The starting design was a 90-residue helical minibinder set against a HeH/LEM domain-containing protein, possibly just one domain of it.

Target: MRTFKWSNEDETFQVDDSTGGGKDTCSDLLRNGAVEIKASKKESPTMSWKINDIREYLADNDVDYDRGDSKKELLARL

Starting design: GRRITPEDYREAAEAVYGPYGPRSDRIMRRVADKAPDYPEGSPQRHLVRVALRLYAVARPPGSMSEEERRAARAKVLRLGRAVQEAEAAQ

In silico complex, binder last:
């Protein structure tokens, strides 16, 4: 299953890509401007991450933080 | 590329309704290949985006009821008529 949305819409939808026809549908969607949502890449930050990687994750998700925040403080903002 | 024709809209509507297989895949591919030649925001691109989403959701076995498939077909046909009206007004 692959998940898509149109770039100007919030609603997502799933495509069954287990068949050749399903894979072709995914390709056609991408050519027509669909954006793929990579669910397997949506890991949440943990204490094992480097601090700058946590900061980048917060910024990517529009979460403000203080430059002086520790890892623990950064993660608490999620 | 080729223009999207009234026959293309009708075939896309039938493809969304079913049955699903290589023929319906070819029909959807054909309209999907033509749509990028139209401007962003055009009724042709809108129609194809709606049809592609409906097809993607409908294609897995049992995903849509008969009533849902009929509604999906009707929506694509309605958008096809809107395209024809927009082109006639040009």
């Amino acid at each position: 299953m692959r998940t898509f949305k149109w770039s100007n819409e919030d609603e997502t939808f799933q495509v069954d890509d287990s068949t050749g026809g399903g894979k072709d549908t995914c390709s056609d969607l991408l050519r027509n401007g669909a954006v793929e949502i990579k669910a397997s890449k949506k890991e949440s930050p943990t204490m094992s991450w480097k601090i700058n990687d946590i900061r980048e994750y917060l910024a990517d998700n529009d979460v403000d933080y203080d430059r002086g925040d520790s890892k623990k403080e950064l993660l608490a903002r999620l | 590329g080729r223009r999207i024709t009234p026959e293309d809209y009708r075939e896309a509507a039938e493809a969304v309704y079913g049955p699903y297989g290589p023929r319906s895949d070819r029909i959807m591919r054909r309209v999907a290949d033509k749509a990028p030649d139209y401007p962003e925001g055009s009724p042709q691109r809108h129609l194809v985006r709606v049809a592609l989403r409906l097809y993607a959701v409908a294609r897995p076995p049992g995903s849509m009821s008969e009533e849902e498939r009929r509604a999906a077909r009707a929506k694509v046909l309605r958008l096809g008529r809107a395209v024809q009206e927009a082109e006639a007004a040009q």

The binder presented its second and third helices to the target. Helix 2 met the target's helical stretch around Asp24, Asp28, Arg31 and Asn32. Helix 3 shared that stretch and also reached the target's Trp6, the acidic Glu9 and Glu11, the strand residues Phe13 and Val15, and Thr19 and Gly21. Every structure here was predicted, and every effect on binding was inferred from those models rather than measured.

## Candidate 1: position 46

Binder histidine 46, in helix 3 and without steady target contact, was mutated to glutamate. The modelled interface deteriorated, and no reliable pose emerged. The contacts did not explain why, and the starting design remained the incumbent, the best design so far.

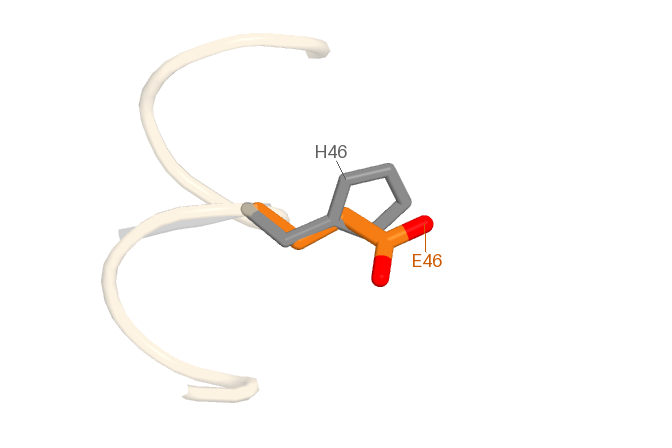
Histidine 46 to glutamate, with the old side chain gray and the new one orange; target residues, blue in these close-ups, are too distant to appear. Throughout, dashed lines are the polar contacts of just the one model drawn; the text counts only contacts that most of the models share.

## Candidate 2: positions 29 and 52

Binder arginine 29 became glutamate, and leucine 52 became alanine. The arginine had formed salt bridges with target Asp24 and Asp28, while the leucine lay against Asp28 and Asn32. The modelled interface deteriorated sharply, leaving the binder's placement uncertain. Charge repulsion and lost packing were both plausible causes.

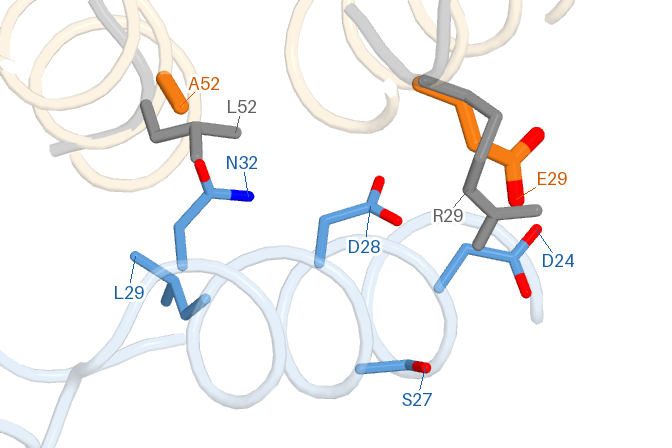
Arginine 29 to glutamate and leucine 52 to alanine, overlaid on the earlier pose near target Asp24, Asp28 and Asn32.

## Candidate 3: positions 25 and 49

The binder mutations were aspartate 25 to glutamate and arginine 49 to methionine. Asp25 had only grazed target Gly21, whereas Arg49 rested on target Trp6 and hydrogen-bonded to the Asn32 backbone. The modelled interface deteriorated, with no dependable pose. Methionine cannot donate that hydrogen bond, which may have contributed.

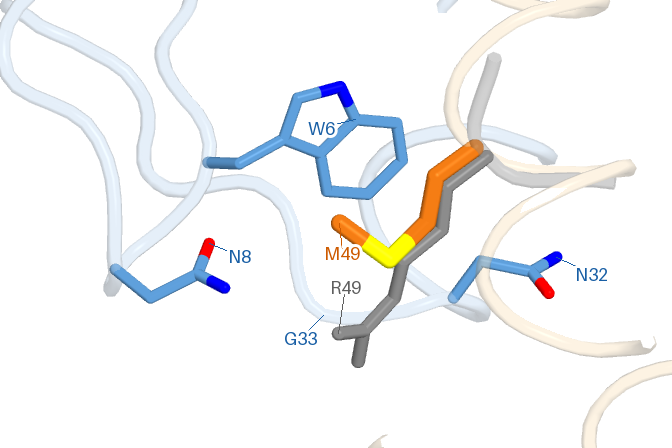
Arginine 49 to methionine, beside target Trp6 and Asn32.

## Candidate 4: positions 32 and 53

Binder alanine 32 was changed to serine, and arginine 53 to leucine. The alanine had touched target Asp28 and bonded through its backbone to Asn32; the arginine paired with target Glu9 and Glu11 and lay on Phe13. A large deterioration of the modelled interface followed, and the pose became uncertain. Leucine offered no polar group to replace the arginine's, though the serine could also have been responsible.

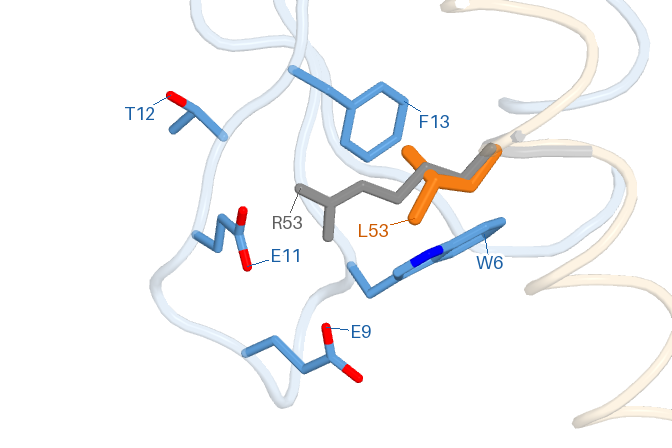
Arginine 53 to leucine, near target Trp6, Glu9, Glu11 and Phe13.

## Candidate 5: positions 25 and 29

Here binder aspartate 25, at the edge of target Gly21, became serine, and arginine 29, the partner of target Asp24 and Asp28, became histidine. The modelled interface improved, making this the incumbent. Ser25 still only brushed Gly21, while His29 packed against Asp28 and hydrogen-bonded to it. Binder Asp33 also no longer sat close to the like charge of target Asp28. A compact donor and less repulsion may have outweighed the lost salt bridges, although this candidate could not separate the two mutations.

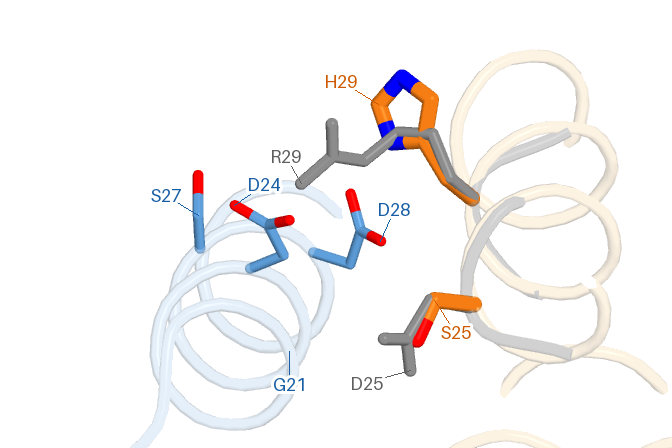
Arginine 29 to histidine and aspartate 25 to serine, with target Gly21, Asp24 and Asp28.

## Candidate 6: positions 25 and 45

Binder serine 25 went to threonine, and arginine 45 to glutamate. They had made only glancing contact with target Gly21 and Asn32, respectively. The modelled interface deteriorated greatly and could not be placed with confidence. Such light contacts explained little, though the charge reversal might have been unfavorable near an acidic target surface.

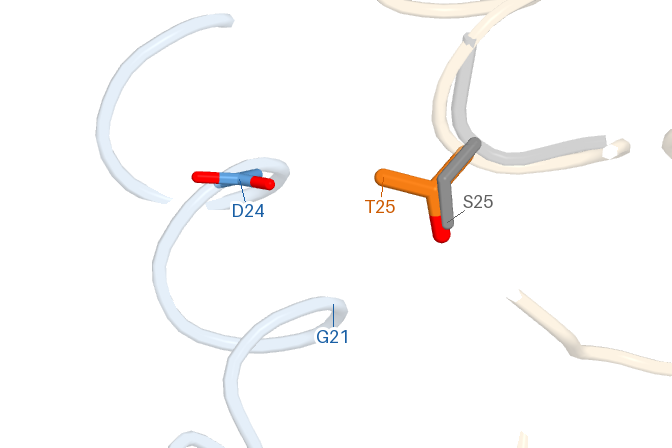
Serine 25 to threonine, near target Gly21 and Asp24.

## Candidate 7: positions 25 and 32

Binder serine 25, beside target Gly21, again became threonine, now with alanine 32 to glutamate. The alanine had sat against target Asp28 and Asn32. The result was a severe deterioration of the modelled interface, without a trustworthy pose. Glutamate probably brought bulk and negative charge too near Asp28, but the threonine could not be excluded as a cause.

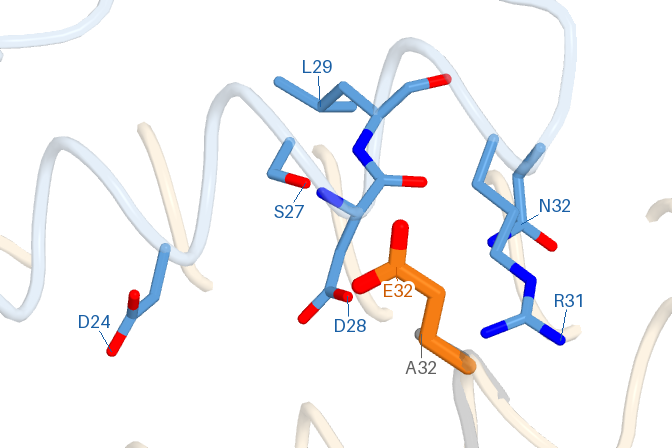
Alanine 32 to glutamate, overlaid on the earlier pose among target Asp28, Arg31 and Asn32.

## Candidate 8: positions 33 and 49

This candidate changed binder aspartate 33 to asparagine and arginine 49 to glutamate. Asp33 had formed a salt bridge with target Arg31, and Arg49 linked target Trp6 to the Asn32 backbone. The modelled interface deteriorated markedly, and no clear pose remained. Asparagine cannot form the salt bridge, nor can glutamate normally donate to a backbone carbonyl, so either loss might have mattered.

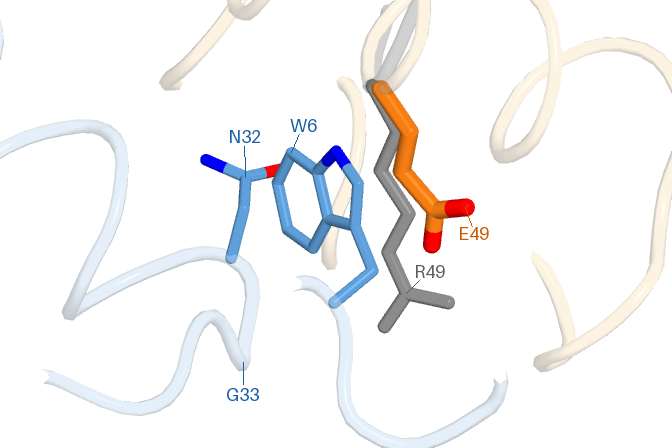
Arginine 49 to glutamate, beside target Trp6 and Asn32.

## Candidate 9: positions 29 and 57

Binder histidine 29, hydrogen-bonded to target Asp28, became tyrosine, and valine 57, resting on target Phe13, became phenylalanine. Deterioration of the modelled interface was large, with the binder's position unresolved. One or both of the bigger rings may have crowded the surface.

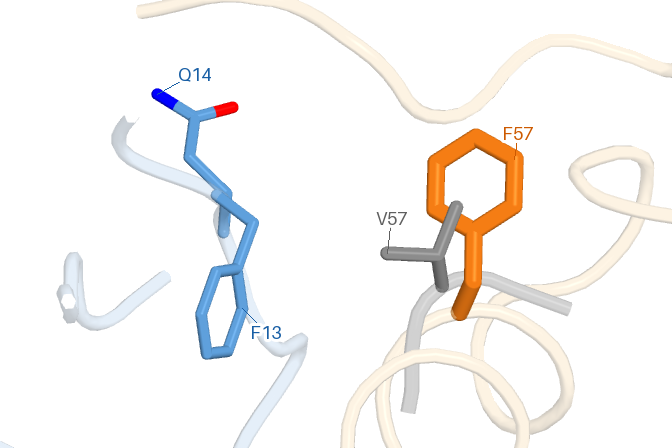
Valine 57 to phenylalanine, next to target Phe13 and Gln14.

## Candidate 10: position 49

Binder arginine 49 alone was mutated to serine, replacing the side chain that touched target Trp6 and the Asn32 backbone. The modelled interface deteriorated steeply, and the prediction found no convincing pose. Serine was probably too short to reach both partners.

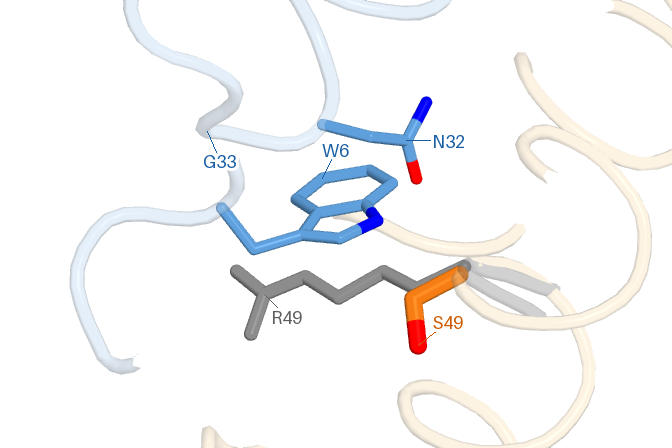
Arginine 49 to serine, near target Trp6 and Asn32.

## Candidate 11: position 53

Binder arginine 53 became glutamine. In the incumbent it had packed against target Glu11 and Phe13, forming a salt bridge with Glu11. The modelled interface improved, and the mutation was carried forward. Gln53 kept the Phe13 contact and gained a hydrogen bond to target Trp6. That bond, which leucine could not have made, apparently suited the site better than an ion pair.

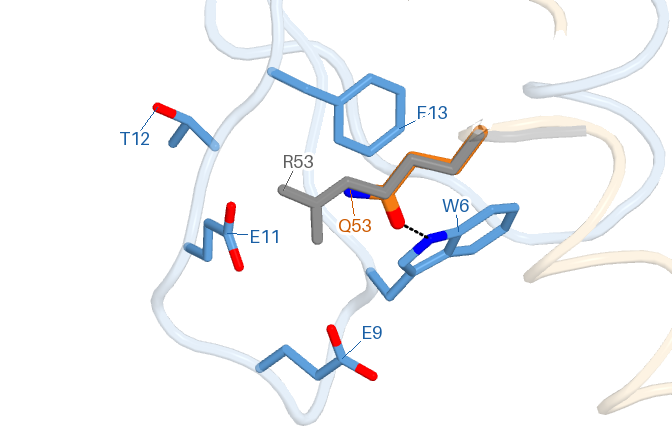
Arginine 53 to glutamine, with target Trp6, Glu11 and Phe13.

## Candidate 12: position 25

Binder serine 25, barely reaching target Gly21, was returned to aspartate. The modelled interface was essentially unchanged, so the incumbent kept its serine. Asp25 touched Gly21 just as lightly, although binder Val57 lost its contact with target Phe13. This near tie suggested that His29 had supplied most of the gain in candidate 5.

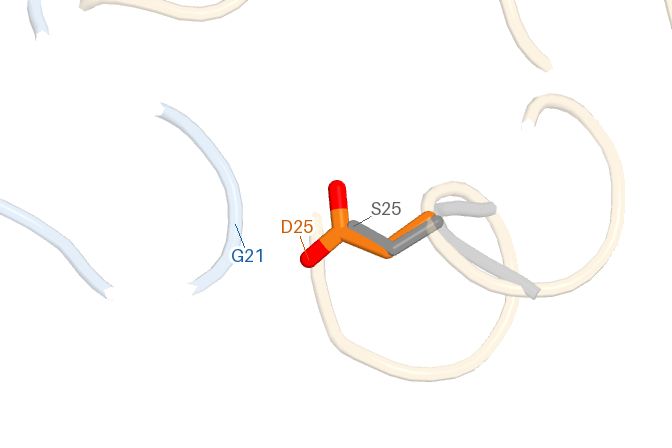
Serine 25 to aspartate, beside target Gly21.

## Candidate 13: position 57

Binder valine 57, which lay against target Phe13, was mutated to the similarly shaped threonine. The modelled interface deteriorated. Thr57 still touched Phe13, but binder Arg59 lost its hydrogen bond to target Thr19. A hydroxyl may have suited the aromatic ring less well than a methyl group, perhaps shifting the helix.

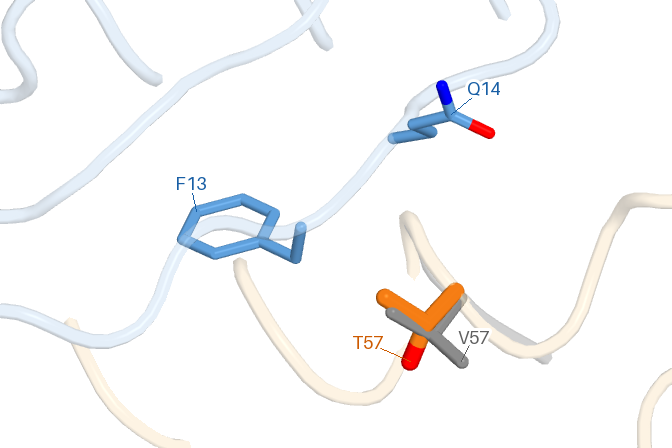
Valine 57 to threonine, next to target Phe13 and Gln14.

## Candidate 14: positions 49 and 85

Binder arginine 49, contacting target Trp6 and the Asn32 backbone, became glutamine, while glutamate 85, in helix 4 without steady target contact, became arginine. With this pair the modelled interface improved, and both entered the incumbent. Gln49 preserved the packing and the hydrogen bond, and Arg85 stayed clear of the target. Glutamine seemed to supply enough reach and a donor group, but the unchanged contacts did not explain the gain, and neither mutation could be credited alone.

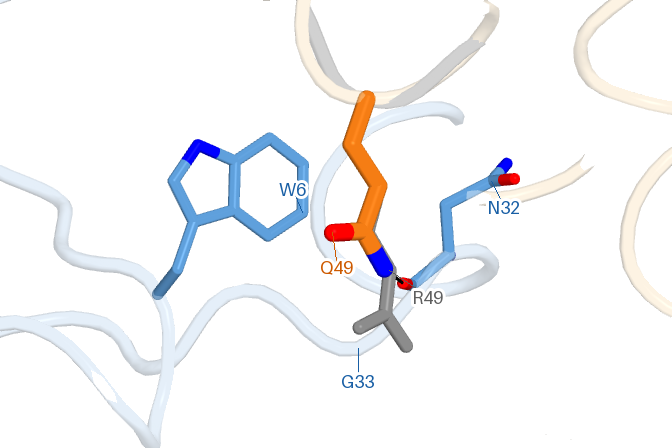
Arginine 49 to glutamine, beside target Trp6 and Asn32.

## Candidate 15: positions 52 and 57

Binder leucine 52 was changed to aspartate, and valine 57 to isoleucine. The leucine had nestled against target Asp28, Leu29 and Asn32, and the valine against Phe13. The modelled interface deteriorated heavily, losing any well-defined pose. A carboxylate replacing hydrophobic packing beside Asp28 was the likelier cause, though isoleucine was not tested separately.

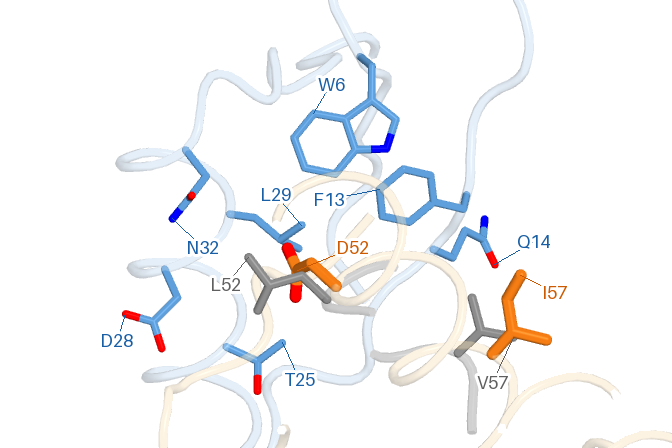
Leucine 52 to aspartate and valine 57 to isoleucine, overlaid on the earlier pose with target Phe13, Asp28, Leu29 and Asn32.

## Candidate 16: positions 49 and 59

Binder glutamine 49 became isoleucine, and arginine 59 became histidine. The glutamine had engaged target Trp6 and Asn32, while the arginine hydrogen-bonded to target Thr19 and lay on Gly21. The modelled interface deteriorated substantially. Ile49 kept the Trp6 packing without the backbone bond, and His59 made no lasting target contact. Losing polar anchors at both ends of the site probably accounted for the result.

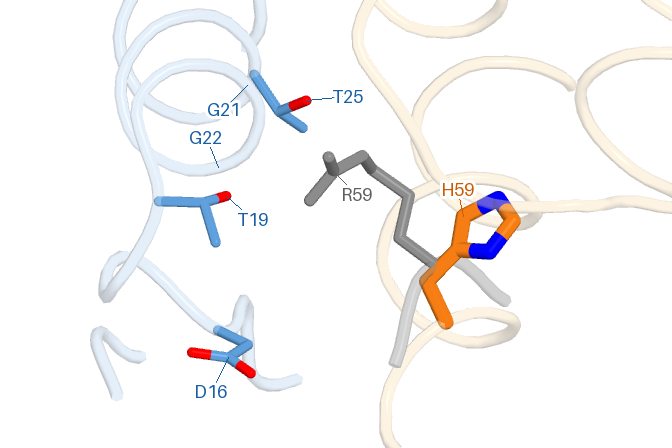
Arginine 59 to histidine, near target Thr19 and Gly21.

## What the target wanted

The best design was candidate 14, whose modelled interface was confidently predicted and greatly improved over the start. It carried the binder substitutions Ser25, His29, Gln49, Gln53 and Arg85.

Final design: GRRITPEDYREAAEAVYGPYGPRSSRIMHRVADKAPDYPEGSPQRHLVQVALQLYAVARPPGSMSEEERRAARAKVLRLGRAVQRAEAAQ

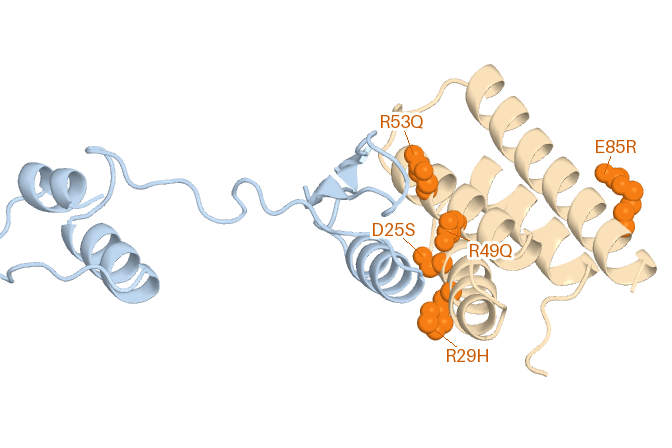
The whole final complex, with the target pale blue, the binder pale orange and the side chains that differ from the start as orange spheres.

On binder helix 2, the predictions favored histidine at 29, hydrogen-bonding to target Asp28. The best design also retained a small alanine at 32 and an aspartate at 33 facing target Arg31, though these were only varied alongside other mutations. Position 25 accepted serine or aspartate.

On helix 3, the predictions favored a hydrogen-bond donor at 49 long enough to span target Trp6 and the Asn32 backbone, and glutamine at 53 to engage Trp6 and Phe13. Hydrophobic contact came from binder Leu52 against the target helix, and from binder Ala56 and Val57 against target Val15 and Phe13. Binder Arg59 supplied the reach to target Thr19.

The predictions disfavored serine at binder position 49, threonine at 57 and glutamate at 46. With less certainty, because the mutations came in pairs, they also argued against new acids near target Asp28, larger rings at binder positions 29 and 57, and purely hydrophobic side chains at 49 and 53.